# Reading a nanobody interface on a RelE/ParE family toxin

A tryptophan on a helix is the most distinctive residue of this site, with leucines and charged side chains nearby. The target is a type II toxin-antitoxin system RelE/ParE family toxin from the Erythrobacter/Porphyrobacter group, and the binder is a nanobody. All structures and binding outcomes here are computed, and none is measured.

Target sequence: MTAATRYSQAARGDLLDIWLHIAADDVTAADNQLGRLEAAVTRLRDFPDIGHHREDAGRSLRVLLQDSFLIIYRHEPDAGVVTIERIVHGSRNLTAIFDA

Starting nanobody: EVQLLESGGGLVQAGDSLRLSCAASGRTDDIFSMGWFRQAPGKEREFVAAILTFSGRAYYADSVKGRFTISRDNAKNTVYLQMNSLKPEDTAIYYCAASESIDPVRISRAEKYDYWGQGTQVTVSS

Predicted structure:
């Protein structure tokens, strides 16, 4: 029924950066932010296509906003997998992120 | 599938130190936290300590703060529990646990953990 979710190596680095940035001021807030990000990713297990579709360089990517962060992911329906590719602050240039 | 193997338990006297190890093998790329719970006879499992794999942030039960230290060897997917100033009330089976959840808020909750070791006995005599 539900899709499996996975985090790319880049998304794991993004999570560390997010946690460290917030934790410099408030460790509890940093922990809570990761909890809200996971809740959003959990919704993708049941509703993998709720993010805004974006066609970049022939890749099928979707973007879901959670707080001030963009969860950038792809859904592979045949494999039943949602891959979280990046988690970035909403002001970031999405084209530059995908080209890097 | 992830397998967890604890080692390092034993019989010691009050005031002694002991170091537990937990080695993770299998599909460890999706593990975001590892930790230790313990269970004394006739009691519920209780949280001891845990560590987030991506940040190294450690969390402790109040009853062990200042005496126990959790650490992780990233290269080996192994966590350690250094237990100092042991007391008879620390006597329990110690279980290693691992979770695929990135949410640190529930790190002390047993139901967060997807994988469990078979346990290692720690006995502290007075």

Numbering runs sequentially along each chain rather than following an antibody scheme. Each candidate mutates the reference, the best nanobody so far, and is compared with it.

## Candidate 1

Do valine in place of Phe32, serine in place of Phe54 and leucine in place of Ile102 do anything to binding?

Prediction: Yes, they weaken it greatly, and no reliable pose emerges. In the reference, Phe32 lies against target Tyr7 and Arg12, Phe54 against Leu16, Trp19 and Leu34, and Ile102 against Tyr7, Leu15 and Glu38. Removing both rings and reshaping the isoleucine probably spoils the hydrophobic fit, though the blame cannot be divided.

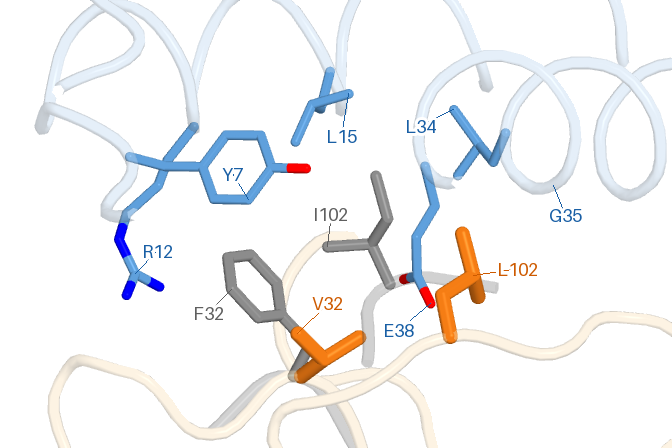
Leu102 and Val32 laid onto the reference pose near target Tyr7, Arg12, Leu15 and Glu38, with old side chains gray, new ones orange and target residues blue. In every panel, a dashed line is a polar contact in that particular model; only those that persist from model to model count as bonds in the text.

## Candidate 2

True or false: threonine in place of Phe54 would cost the nanobody some binding.

Prediction: True, binding is lost, and the pose becomes uncertain. This CDR2 phenylalanine covers target Leu16, Trp19 and Leu34. Threonine, small and partly polar, probably cannot fill so broad a nonpolar patch.

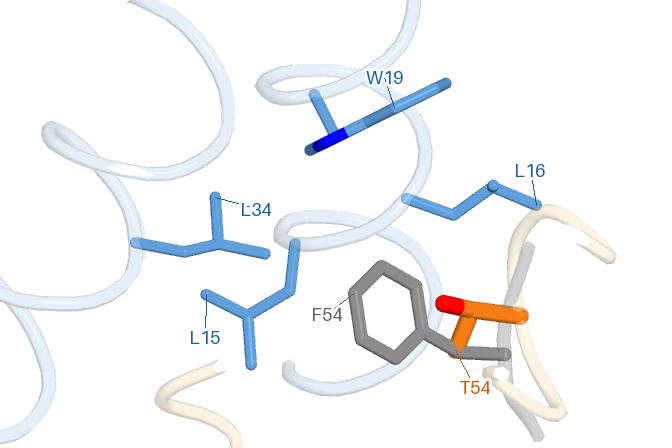
Threonine in place of Phe54, beside target Leu15, Leu16, Trp19 and Leu34.

## Candidate 3

Is the candidate with serine in place of Arg57 and aspartate in place of Ser101 a stronger binder than the reference?

Prediction: No, much weaker, with no dependable pose. Arg57 rests on target Trp19 and Val27, while Ser101 hydrogen-bonds to target Glu38. Serine offers less reach at 57, and aspartate brings negative charge toward the glutamate. Either could be responsible.

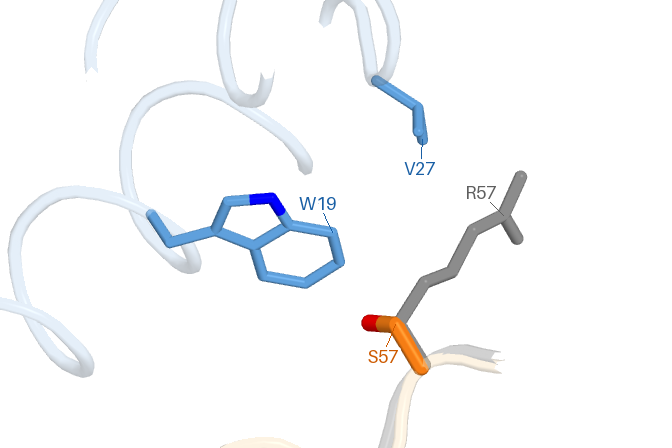
Serine in place of Arg57, laid onto the reference pose near target Trp19 and Val27.

## Candidate 4

What affinity change is expected from asparagine in place of Asp103, leucine in place of Ala110 and alanine in place of Lys112?

Prediction: None to speak of. Asn103 stays against target Gly35 but loses the aspartate's contact with Glu38, including a backbone hydrogen bond. CDR3 positions 110 and 112 make no lasting target contact before or after. The reference stays.

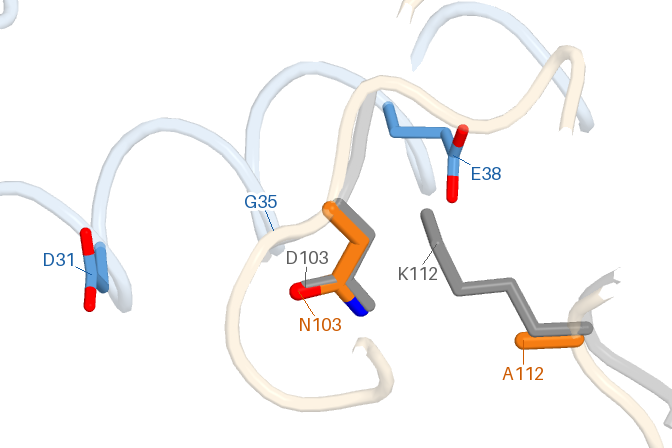
Asparagine in place of Asp103 and alanine in place of Lys112, with target Asp31, Gly35 and Glu38.

## Candidate 5

Does glycine in place of Arg57 do anything to binding?

Prediction: Yes, it weakens it sharply, leaving no trustworthy pose. Glycine has no side chain to lay against target Trp19 and Val27, and it may also loosen CDR2. The lone mutation suggests that this position needs some bulk.

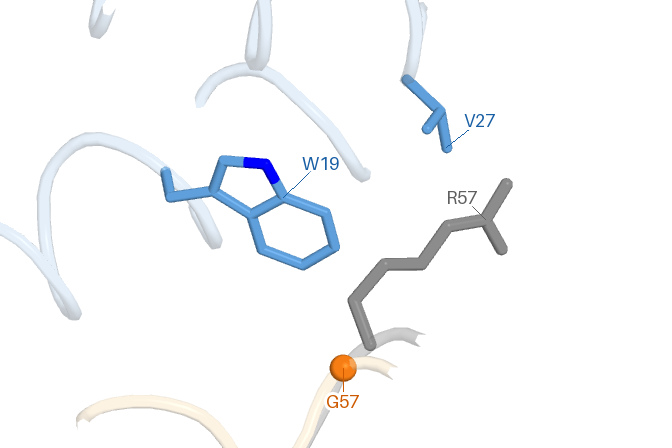
Glycine in place of Arg57, with target Trp19 and Val27.

## Candidate 6

True or false: tyrosine in place of Phe32 and valine in place of Ile102 would cost some binding.

Prediction: True, binding drops, and the model cannot settle on a pose. Both original residues touch target Tyr7, with Phe32 also meeting Arg12 and Ile102 meeting Leu15 and Glu38. An added hydroxyl or a missing carbon may be enough to disturb a close fit, but the two effects are not separated.

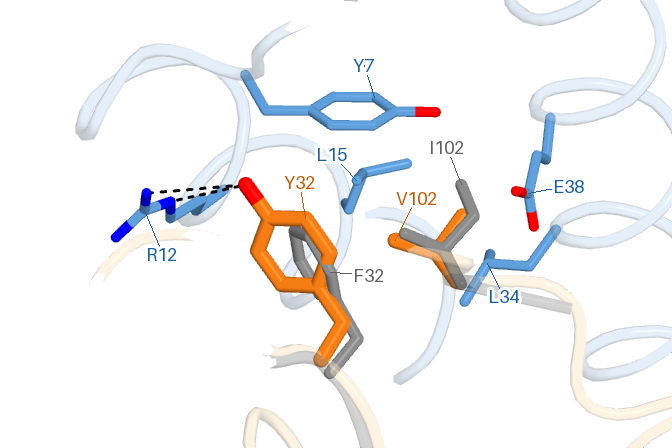
Val102 and Tyr32 among target Tyr7, Arg12, Leu15, Leu34 and Glu38.

## Candidate 7

Is the candidate with alanine in place of Ser55 and tyrosine in place of Ser101 a stronger binder than the reference?

Prediction: Yes, stronger. Ala55 keeps the contact with target Trp19, whose ring may prefer a methyl group to a hydroxyl, and binder Leu52 now touches that ring too. Tyr101 gives up the hydrogen bond to target Glu38 and only grazes Glu38 and Arg45. In CDR1, Phe32 shifts from target Tyr7 and Arg12 to Leu34, and Asp29 loses its backbone hydrogen bond to Arg12. Neither mutation can be credited alone, and both enter the new reference.

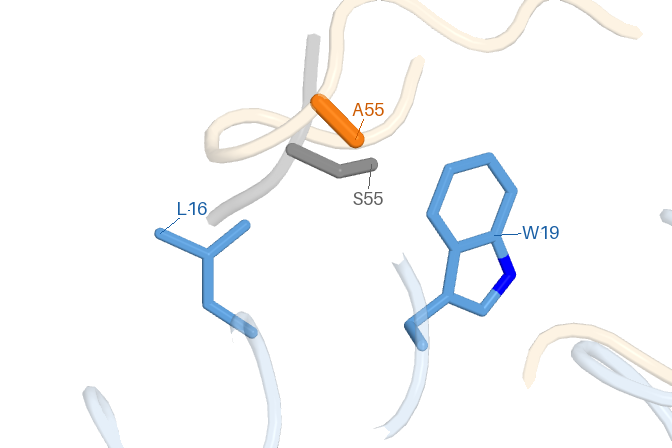
Alanine in place of Ser55, near target Leu16 and Trp19.

## Candidate 8

What affinity change is expected from leucine in place of Ile31, glutamine in place of Ile102 and leucine in place of Asp103?

Prediction: A large decrease, with no credible pose. In the reference, the Ile31 backbone hydrogen-bonds to target Arg12, Ile102 meets Tyr7 and Leu15, and Asp103 meets Glu38. A polar glutamine in a hydrophobic spot is a plausible cause, but either leucine may contribute.

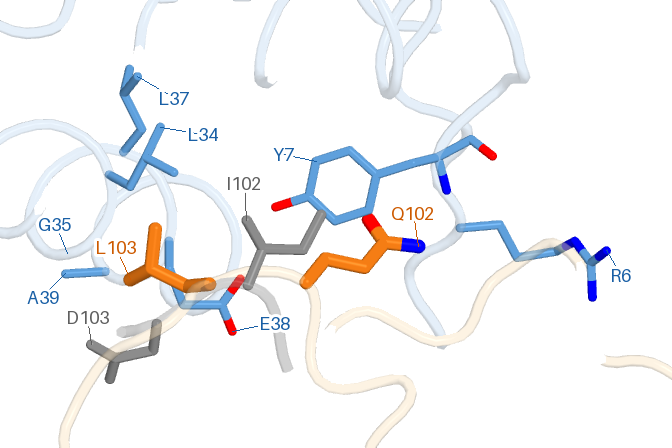
Gln102 and Leu103 laid onto the reference pose near target Tyr7, Leu34, Gly35 and Glu38.

## Candidate 9

Do glutamate in place of Asp30 and leucine in place of Phe54 do anything to binding?

Prediction: Yes, they weaken it severely, and the pose is unresolved. Asp30 only brushes target Tyr7 and Arg12, whereas Phe54 sits against Leu16 and Trp19. Losing the aromatic ring would fit the threonine result in candidate 2, although the glutamate cannot be cleared.

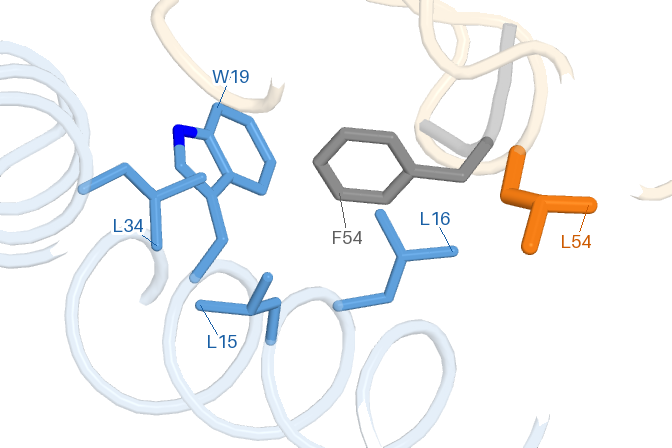
Leucine in place of Phe54, beside target Leu15, Leu16, Trp19 and Leu34.

## Candidate 10

True or false: asparagine in place of Asp103, by itself, would cost some binding.

Prediction: True, binding is lost. Asn103 keeps the contact with target Glu38 and adds Gly35, while binder Tyr101 and Ile102 also settle against Glu38. Farther away, binder Phe32 leaves target Leu34 and binder Leu52 leaves Trp19. Removing an acid beside a glutamate might seem helpful, and the local contacts do not explain the decline. The neutral result in candidate 4 came with other mutations and an earlier reference.

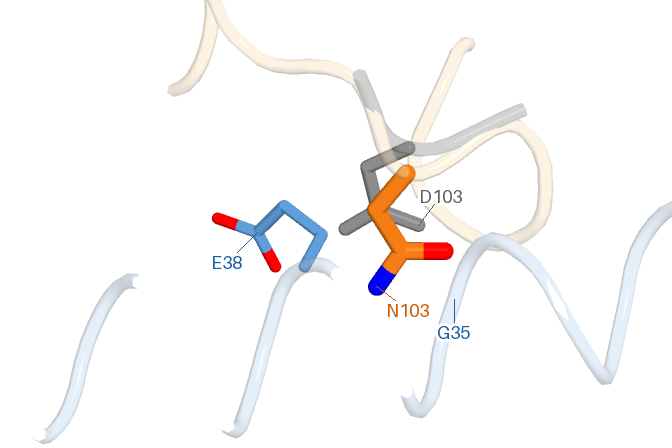
Asparagine in place of Asp103, with target Gly35 and Glu38.

## Candidate 11

Is the candidate with arginine in place of Tyr59 a stronger binder than the reference?

Prediction: No, far weaker, and no firm pose is found. Tyr59 in CDR2 both lies against target Asp31 and hydrogen-bonds to it. Arginine offers a complementary charge, but its flexible chain apparently cannot replace a rigid ring holding a hydroxyl in position.

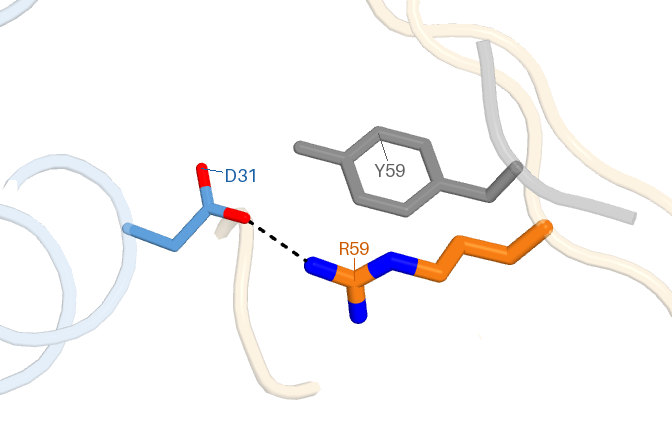
Arginine in place of Tyr59, with target Asp31.

## Candidate 12

What affinity change is expected from glycine in place of Asp103?

Prediction: A large decrease, with the pose left in doubt. Glycine removes the side chain beside target Glu38 and may make CDR3 too flexible. Since asparagine alone also falls short, aspartate may help shape the loop, although the contacts do not establish this.

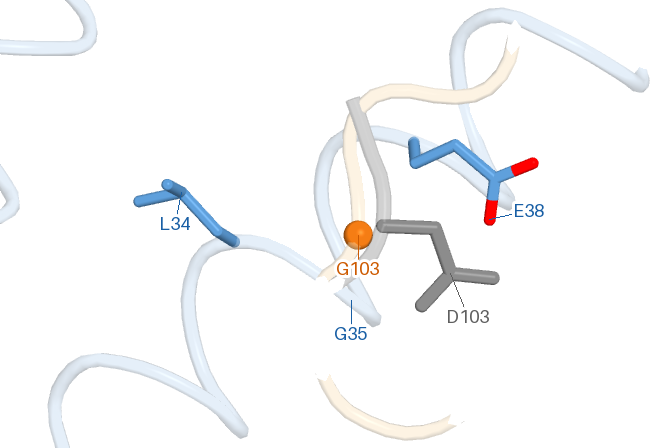
Glycine in place of Asp103, near target Leu34, Gly35 and Glu38.

## Candidate 13

Do histidine in place of Arg57, threonine in place of Val105 and aspartate in place of Ser108 do anything to binding?

Prediction: Yes, they strengthen it. His57 still covers target Trp19 and Val27, plausibly a good setting for a flat ring, but gives up the salt bridge that Arg57 makes with Asp31 in the reference. Thr105 keeps the valine's contact with target Asp31 and brings a hydroxyl to that polar area. Position 108 has no steady target contact either way. Binder Asp103 gains contact with target Gly35 and lies near the like-charged Glu38. The gain belongs to the three mutations together, and all enter the reference.

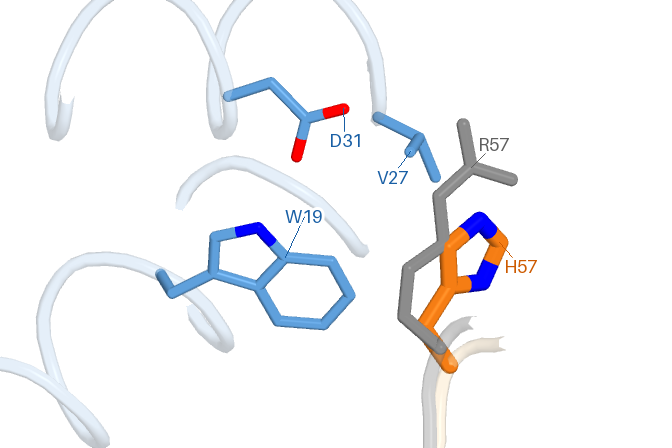
Histidine in place of Arg57, with target Trp19, Val27 and Asp31.

## Candidate 14

True or false: asparagine in place of Asp29 and aspartate in place of Pro104 would cost some binding.

Prediction: True, much of it, and no convincing pose remains. Asp29 has no lasting target contact in this reference, while Pro104 nestles against target Asp31 and Leu34. The likelier culprit is Asp104, which removes a stiffening ring and sets one acid beside another, but it is not tested alone.

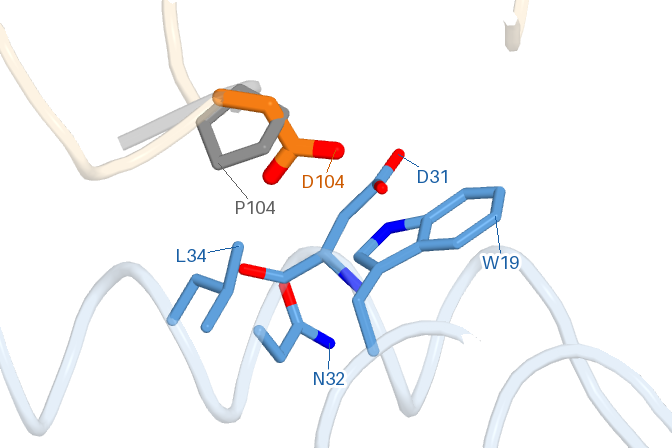
Aspartate in place of Pro104, laid onto the reference pose near target Trp19, Asp31, Asn32 and Leu34.

## Candidate 15

Is the candidate with serine in place of Tyr101 a stronger binder than the reference?

Prediction: Yes, stronger. Tyrosine merely leans on target Glu38, whereas serine restores the hydrogen bond. Binder Phe32 regains target Tyr7 and Arg12, and Phe54 regains Leu34, so the smaller residue may let the nanobody seat better. This hints that Ala55 drives the gain in candidate 7, though the background differs. Ser101 is carried forward.

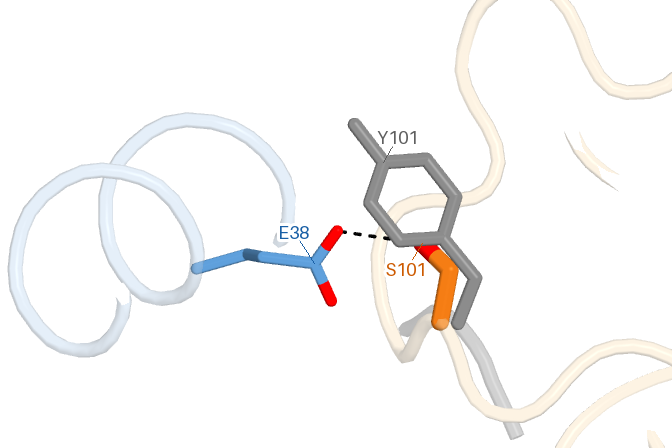
Serine in place of Tyr101, with target Glu38.

## Candidate 16

What affinity change is expected from threonine in place of Leu52 and phenylalanine in place of Ser101?

Prediction: A decrease. Thr52 loses the leucine's contact with target Trp19, and Phe101 touches target Glu38 without the serine's hydrogen bond. New hydrogen bonds from binder Ile31 and Thr53 to target Arg12, and a contact between binder Phe32 and target Leu15, apparently do not compensate. Either mutation could account for the loss.

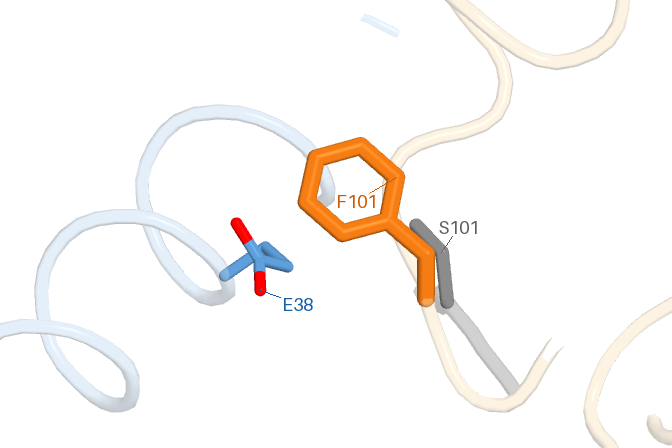
Phenylalanine in place of Ser101, with target Glu38.

## What this target wants

The best design is candidate 15, predicted to bind far better than the start and modelled with a confident interface. It carries Ala55, His57, Thr105 and Asp108, with the original serine back at 101.

Final nanobody: EVQLLESGGGLVQAGDSLRLSCAASGRTDDIFSMGWFRQAPGKEREFVAAILTFAGHAYYADSVKGRFTISRDNAKNTVYLQMNSLKPEDTAIYYCAASESIDPTRIDRAEKYDYWGQGTQVTVSS

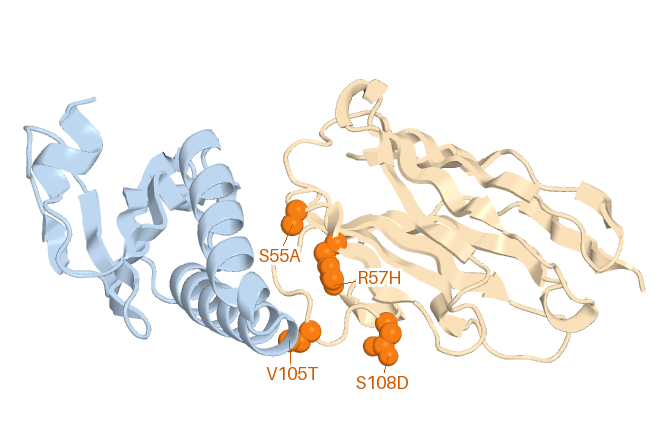
The whole final complex, with the target pale blue, the nanobody pale orange and side chains that differ from the start as orange spheres.

The predictions favor surrounding target Trp19 with CDR2: a large aromatic at 54 that also reaches the neighboring leucines, nonpolar Leu52 and Ala55, and a side chain at 57, such as histidine, that extends to Val27. Around target Tyr7, they favor keeping hydrophobic Phe32 and Ile102, though these are only tested alongside other mutations. Binder Asp29 and Asp30 hold target Arg12 through a backbone hydrogen bond and a salt bridge.

At the target's acidic residues, the predictions favor well-placed hydroxyls: Tyr59 for Asp31 and a small serine at 101 for Glu38. Binder Pro104 and Thr105 also cover Asp31, and aspartate remains the preferred residue at 103 despite the like charge nearby. They disfavor shrinking 54, glycine at 57 or 103, arginine at 59, bulky rings at 101 and, less certainly, new acids at 101 or 104.